Student: Which surface of D,D-heptose 1,7-bisphosphate phosphatase does this 87-residue minibinder cover?

The target sequence is: MDKIVFLDRDGTINEEVEYLHKPSDLVILPGVSAALKRLKEQGFRLVVVTNQAGVARGYYSESDVEQLHEYMNRLLAKDGAEIDRYFYCPHHPVHGIGEYKRSCHCRKPDIGMFEMAEKYFKVDKSHSYMIGDKLLDTEAGRRYGVKSILVGTGYGKELYNGLAEAEKMAAFDAYAEDMTSAAEWILKREGV

The starting binder is: GLTPAERRFNRTVIVLAQYLALALPMADDAKFDELAAELEGLEPVGDSFTYRNALNAIAEYRRRIAAGEDPARVRADSAELLPTVGD

This is the structural model for those sequences.
């Protein structure tokens, strides 16, 4: 069985710049590489699950997304923080153009990208996690059956600060200010 | 590109849209009305496509409910219209 940390991309791994697709605009957030390295050292596999509605909107191509992921992984690999698999959803049911305008199973908060990971890993859901900076991320994690962490980078801090306590309890299992804190929470929960 | 003020405004709209998208499946009409009123009461910065989409989603939700369409379907469809960041 594989222990997986599922990760949103934008606002979680890299700085949110809206519709990121150019390597020149990519900025890895502080502490992310070190945190991901720590998780890998403790036997976690790292899987990105990202909605890329910019493809659906015609702003960039799937090839642009895939090339960006290759570049991102070269940067992360230098720090021992290489992502094992990247999955993205290029669809949007309303804002999509042509073949990309559709309801799909892969767009978060639906769980299709998590299920795609099952082709490559035997996912141990009780020891696997979802980290993201949006409520759709933590909802996707909940639907898939993993513990979900809202990080305070990207949109996360604003979202967290605007929720009542009961809403927080329903939306995610933990809040962490950043990826460093999210990794610490996971490792503590895992007895490390 | 967007000015910093326009980016801040769009972030506020997106945050409220995420809260609305969470409230719709729960069928919490009071929470929906509260959030919709907050969004509708914002002072627009620039010509925000994001804001117009959010307002259109709220208006379409109310129109379909008033027309007597199935509330569960209208709520699901309206959650899809809201400009939550899926990027």
């Amino acid at each position: 069985m594989d222990k997986i940390v599922f990760l949103d991309r934008d606002g979680t791994i890299n700085e949110e710049v809206e519709y990121l697709h150019k390597p020149s605009d990519l900025v890895i957030l502080p502490g992310v590489s070190a945190a991901l390295k720590r998780l890998k050292e403790q036997g976690f596999r790292l899987v990105v699950v990202t909605n890329q509605a910019g493809v659906a909107r015609g702003y960039y191509s799937e090839s642009d997304v895939e090339q960006l992921h290759e570049y991102m992984n070269r940067l992360l690999a230098k720090d021992g923080a290489e992502i094992d698999r990247y999955f993205y959803c290029p669809h949007h049911p309303v804002h999509g153009i042509g073949e990309y305008k559709r309801s799909c199973h892969c767009r978060k908060p639906d769980i299709g990208m998590f299920e795609m990971a099952e082709k490559y890993f035997k996912v141990d859901k009780s020891h696997s996690y979802m980290i993201g900076d949006k409520l759709l991320d933590t909802e996707a994690g909940r639907r898939y059956g993993v513990k979900s962490i809202l990080v305070g980078t990207g949109y996360g801090k604003e979202l967290y600060n605007g929720l009542a306590e009961a809403e927080k309890m329903a939306a995610f299992d933990a809040y962490a200010e950043d990826m460093t804190s999210a990794a610490e929470w996971i490792l503590k929960r895992e007895g490390v | 590109g967007l000015t910093p003020a326009e980016r801040r405004f769009n972030r506020t709209v997106i945050v409220l849209a995420q809260y609305l998208a969470l409230a719709l499946p729960m069928a919490d009409d009071a929470k929906f009305d509260e959030l919709a009123a907050e969004l509708e009461g914002l002072e627009p910065v620039g010509d925000s496509f994001t804001y117009r989409n959010a307002l259109n989603a709220i208006a379409e939700y109310r129109r379909r409910i008033a027309a007597g369409e199935d509330p569960a379907r209208v709520r699901a469809d309206s959650a899809e219209l809201l400009p939550t960041v899926g990027d």

Tutor: Its first helix lies across the target's L135, Y155, L159 and L163, a hydrophobic patch bordered by the charged K134, E158 and E167. Every structure here is predicted, and every change in binding is computed from those structures rather than measured.

Student: The first round is Y19F. What does that tyrosine do?

Tutor: From helix 1, it rests against target L135, L159, G162 and L163 and hydrogen-bonds to the backbone of E158 and L159. The mutant ties in silico with the parent sequence, meaning the best design so far, which stays. Phenylalanine loses those bonds and L135 but keeps the other packing, suggesting that the hydroxyl is dispensable.

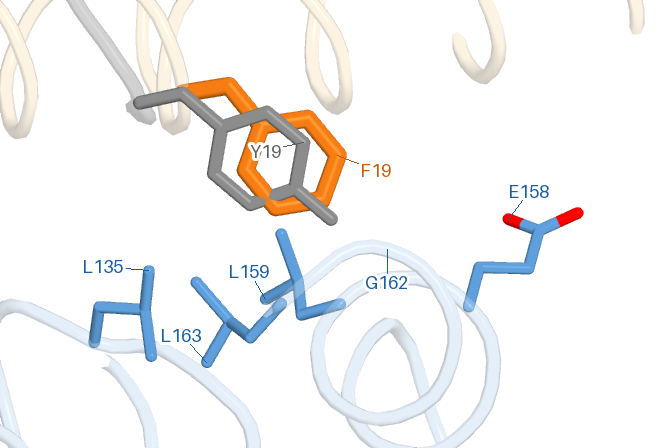
Y19F is shown with the old side chain gray, the new one orange, and target L135, E158, L159, G162 and L163 blue. Only one of the repeated predictions is pictured each time, with dashes for its possible hydrogen bonds; the text follows the consensus of the predictions, so the two can differ.

Student: And Y19E, putting a charge there?

Tutor: It underperforms badly in silico and is dropped. No reliable pose emerges, plausibly because a carboxylate is costly to bury among leucines.

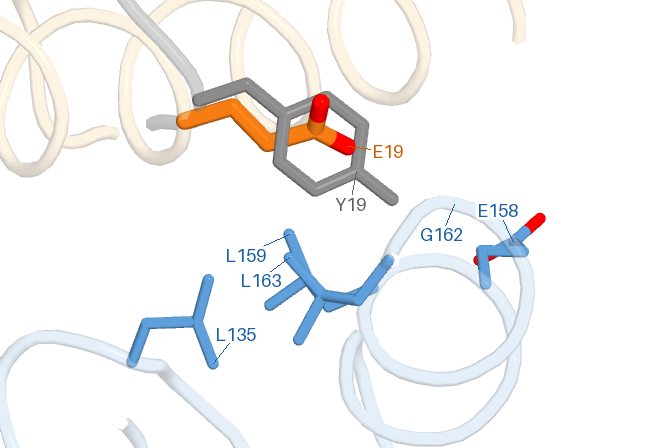
Y19E is shown with target L135, L159 and L163.

Student: What about the small, neutral serine of Y19S?

Tutor: This also underperforms by a wide margin, leaving the parent sequence unchanged. The binder's placement is again uncertain, so losing the ring's bulk may be damaging even without a charge.

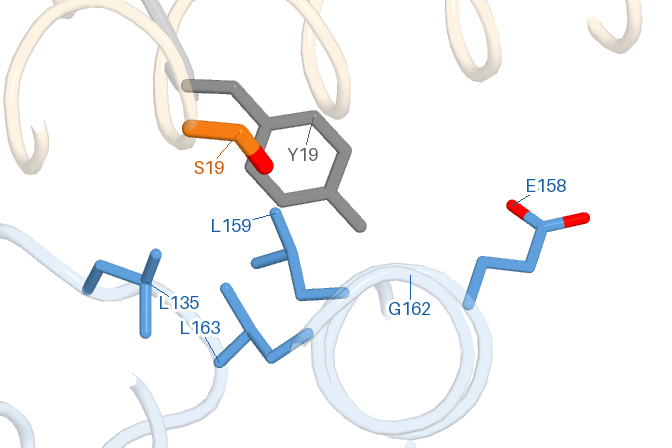
Y19S appears with target L159, G162 and L163.

Student: What happens with F49E, on helix 3?

Tutor: F49 only grazes target R57. The mutant greatly outperforms in silico and becomes the parent sequence. E49 forms a salt bridge with R57, a likely source of the gain. The binder also shifts: its N10 hydrogen-bonds to target E18 and its Q18 to the backbone of L136, while its L81 and V85 leave target V94 and K134.

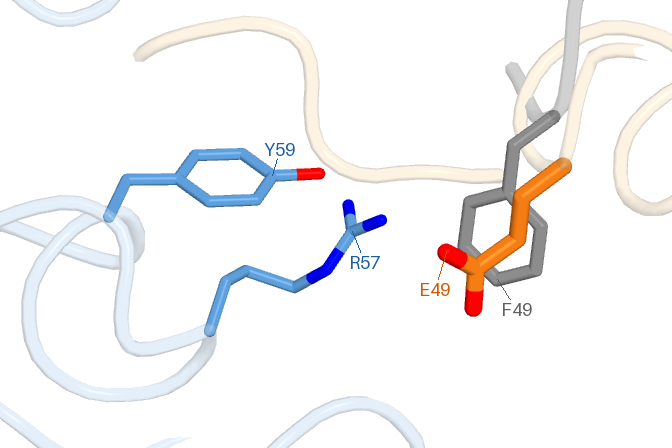
F49E is shown near target R57 and Y59, with the old binder laid onto the new pose.

Student: On that background, how does Y19L do?

Tutor: The tyrosine still sits among the target's leucines, bonded to the backbone of L159. Leucine underperforms and is not kept. It touches L159, G162 and L163 but loses L135 and the bond, and the pose moves, trading contacts elsewhere. Since phenylalanine is tolerated, a broad ring probably fits better than a branched side chain.

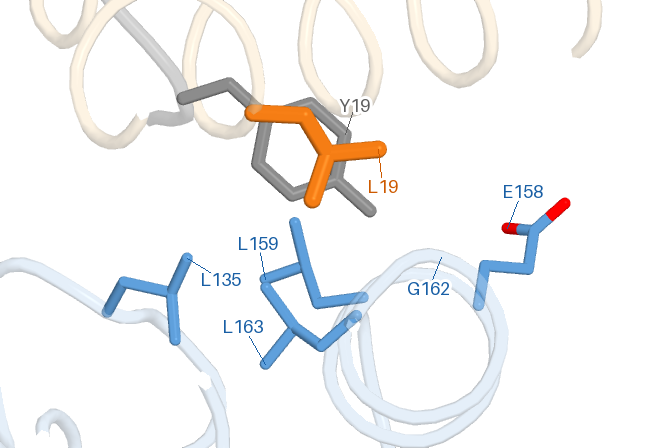
Y19L is drawn with target L135, L159 and L163.

Student: And P25M, in helix 1?

Tutor: The proline has no consistent partner on the target. In silico, P25M outperforms by a large margin and is carried forward. Methionine lies against target E139, and in a shifted pose binder L22 reaches target E167 and A171, although binder N10 and Q18 lose contacts. Both the added packing and the removal of a proline from a helix may contribute.

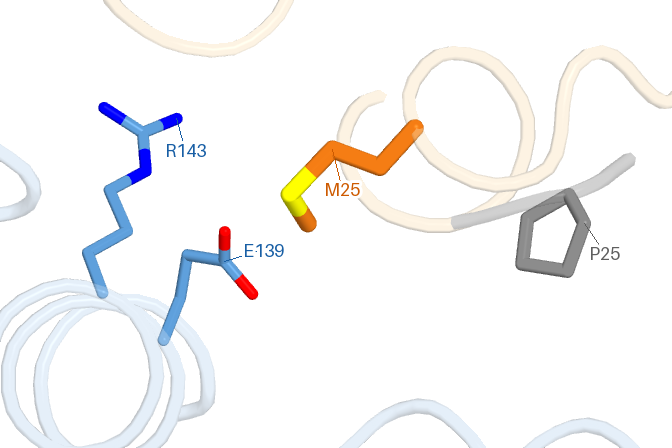
P25M is shown near target E139 and R143, with the old binder superimposed on the new pose.

Student: What does removing a charge with E80Q do?

Tutor: E80, on helix 4, forms a salt bridge with target R143 but sits near the like-charged D110. The round is a draw, so E80 stays. Glutamine hydrogen-bonds to R143 and the backbone of R107 and touches P109. Lost attraction and relieved repulsion may cancel.

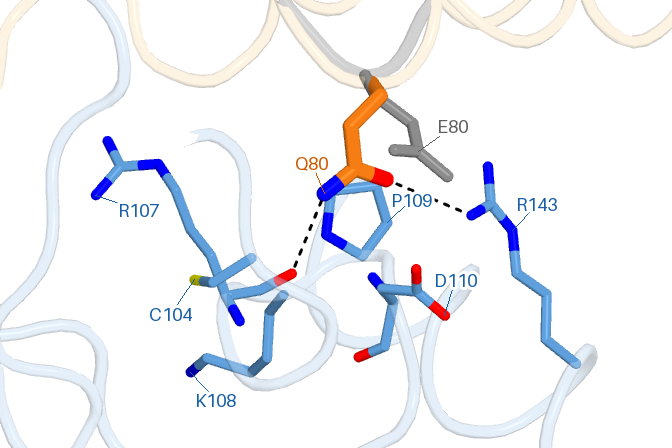
E80Q appears with target R107, P109, D110 and R143.

Student: How about L22I?

Tutor: L22, on helix 1, contacts target E167 and A171. Its isomer underperforms severely in silico and is discarded. Isoleucine touches L135 and E167, while binder Q18 and Y19 lose their bonds to the backbone of target L136 and G162. Branching close to the main chain may disturb how the helix sits.

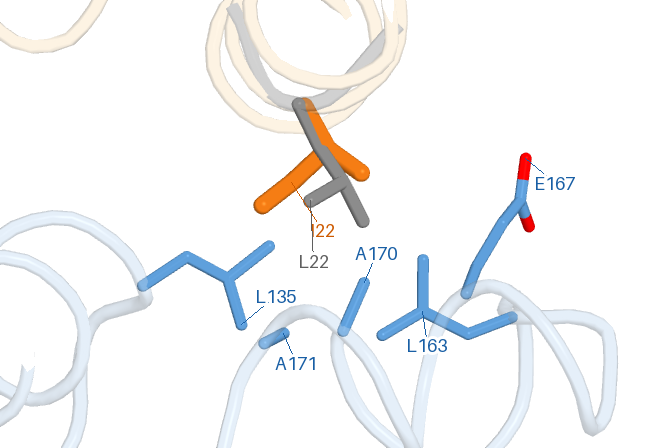
L22I is shown with target L135, E167 and A171.

Student: What comes of Q18Y, one helical turn away?

Tutor: Q18 hydrogen-bonds to the backbone of target L135 and L136 and leans on L135 and L159. Tyrosine heavily underperforms, so glutamine remains. The ring touches all three leucines but makes neither bond, which suggests that extra packing cannot replace an amide satisfying the target's backbone.

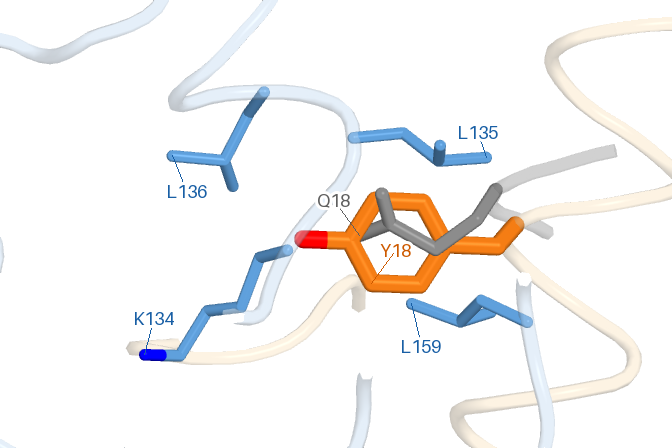
Q18Y is drawn among target K134, L135, L136 and L159.

Student: And P83F, on helix 4?

Tutor: The proline touches target L136. P83F outperforms in silico and joins the parent sequence. Phenylalanine spans target P109, L135 and L136, probably burying more hydrophobic surface. Elsewhere, binder Q18 regains target K134, E49 meets H95, and T84 moves from H92 to P93.

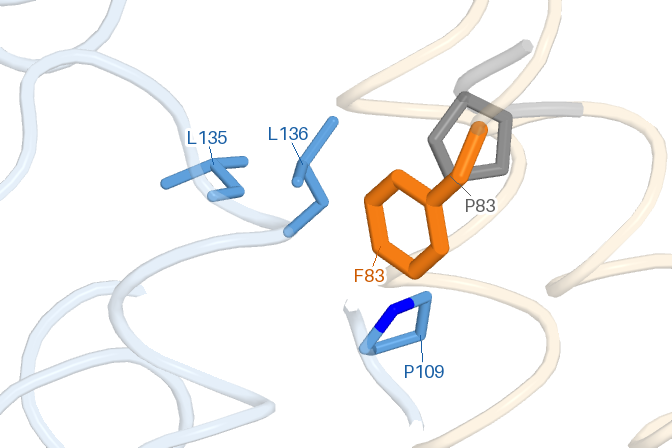
P83F appears beside target P109, L135 and L136.

Student: How does K31L, on helix 2, compare?

Tutor: By now K31 only brushes target E167. The mutant comes out level and is not adopted. Leucine rests against E167 and binder L22 picks up target A170, but these contacts apparently add little.

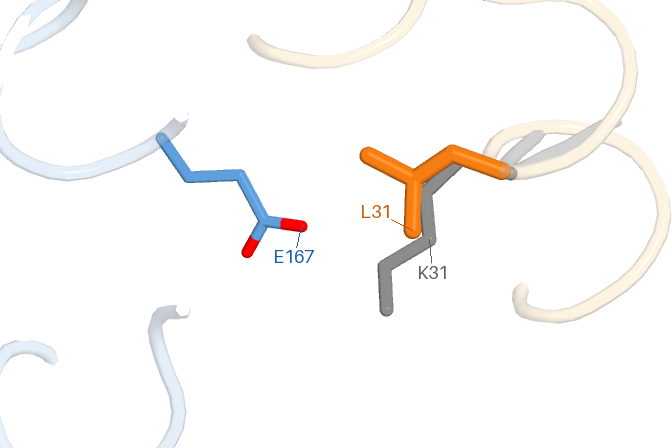
K31L is shown beside target E167.

Student: What about T84S?

Tutor: T84, on helix 4, lies against target P93 and R107. Performance in silico is essentially unchanged, and threonine stays. Serine exchanges that packing for a hydrogen bond to R107, perhaps an even trade.

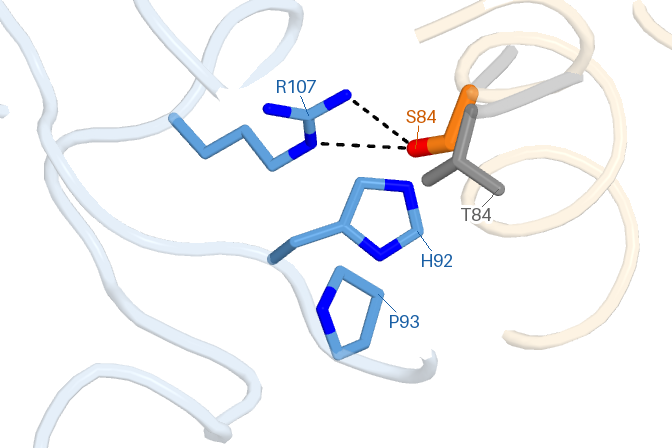
T84S is drawn with target H92, P93 and R107.

Student: Back on helix 1, what does Y19W do?

Tutor: Here the tyrosine covers target L159, G162 and L163 and bonds to the backbone of E158, L159 and G162. Tryptophan matches the parent sequence without replacing it. It keeps the packing but only the L159 bond, again suggesting that the aromatic ring matters most.

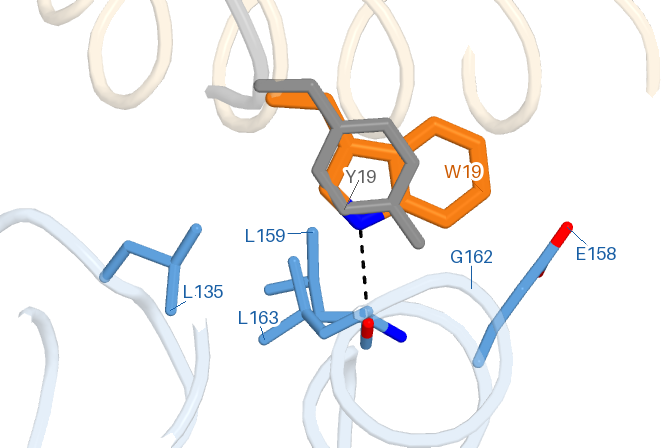
Y19W appears with target E158, L159, G162 and L163.

Student: And R11I, earlier in that helix?

Tutor: R11 forms a salt bridge with target E158, bonds to the backbone of G154 and lies along Y155. The mutation makes no clear difference in silico, so arginine is retained. Isoleucine keeps only the Y155 contact. The polar links may do little more than repay the cost of shedding water.

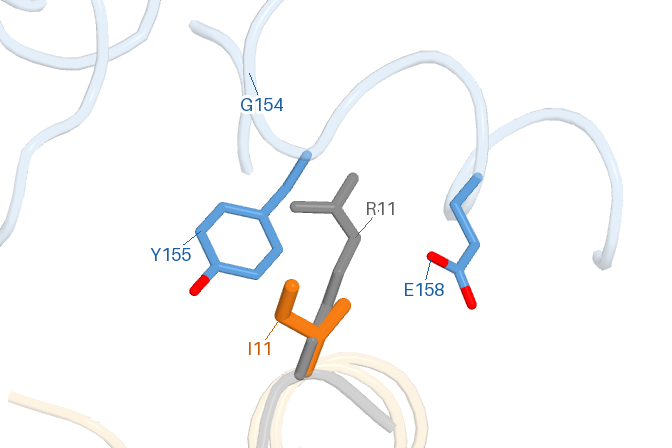
R11I is shown with target G154, Y155 and E158.

Student: What happens with F83H?

Tutor: F83 covers target P109, L135 and L136. Histidine performs about equally and is not carried forward. It gives up L135 but holds the other two, and its backbone bonds to target R107. A more polar ring seems able to serve here.

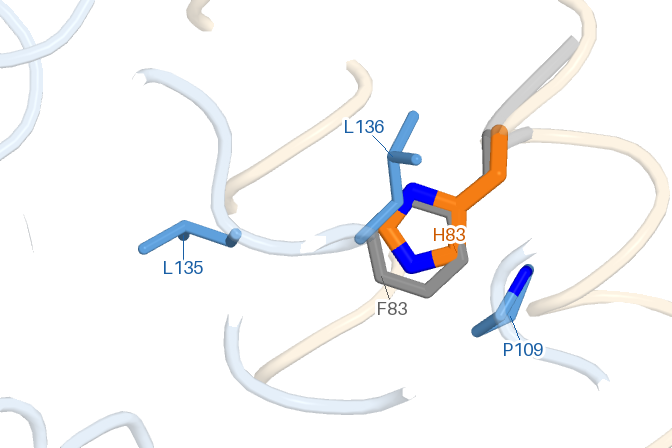
F83H is drawn against target P109, L135 and L136.

Student: And a larger side chain next door, T84W?

Tutor: Threonine's partners are still target P93 and R107. Tryptophan neither outperforms nor underperforms, so the parent sequence stands. It keeps both partners and bonds to the backbone of K108, but binder M25 and E49 lose their packing against target E139 and H95, possibly offsetting that bond.

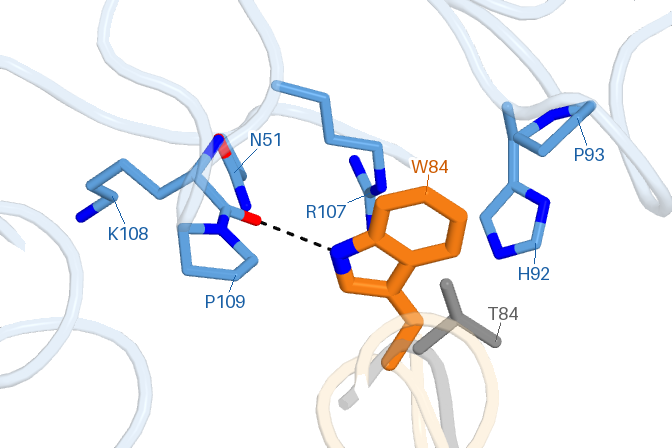
T84W appears with target P93, R107 and K108.

Student: Which design is best overall?

Tutor: P25M+F49E+P83F, which far outperforms the start in silico and has a confidently predicted interface.

Its sequence is: GLTPAERRFNRTVIVLAQYLALALMMADDAKFDELAAELEGLEPVGDSETYRNALNAIAEYRRRIAAGEDPARVRADSAELLFTVGD

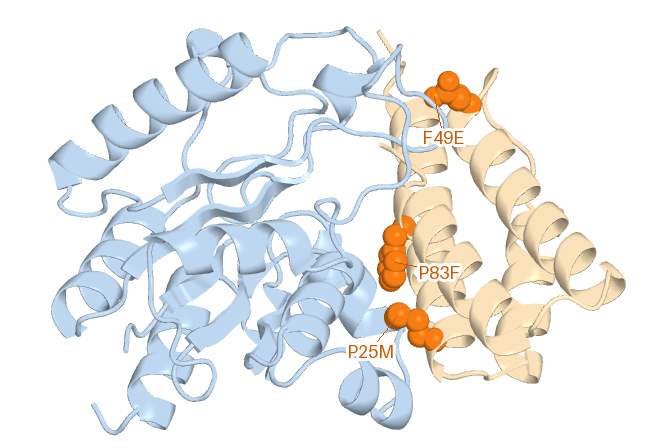
The whole final complex has the target pale blue, the binder pale orange, and the side chains changed by P25M+F49E+P83F as orange spheres.

Student: So what does this target want from a binder?

Tutor: The predictions favor a helix laid over target L135, L159 and L163. On that helix, they favor glutamine at 18 to bond with the target's backbone, an aromatic ring at 19, leucine at 22, and methionine over proline at 25. Around this core, they favor glutamate at binder position 49, facing target R57, and a ring at 83 against target P109 and L136.

Binder positions 11, 31, 80 and 84 accept the mutations tried with little change in predicted binding, so an extra contact need not mean a better design. The changes to avoid are glutamate, serine or leucine at 19, tyrosine at 18, and even the seemingly conservative isoleucine at 22.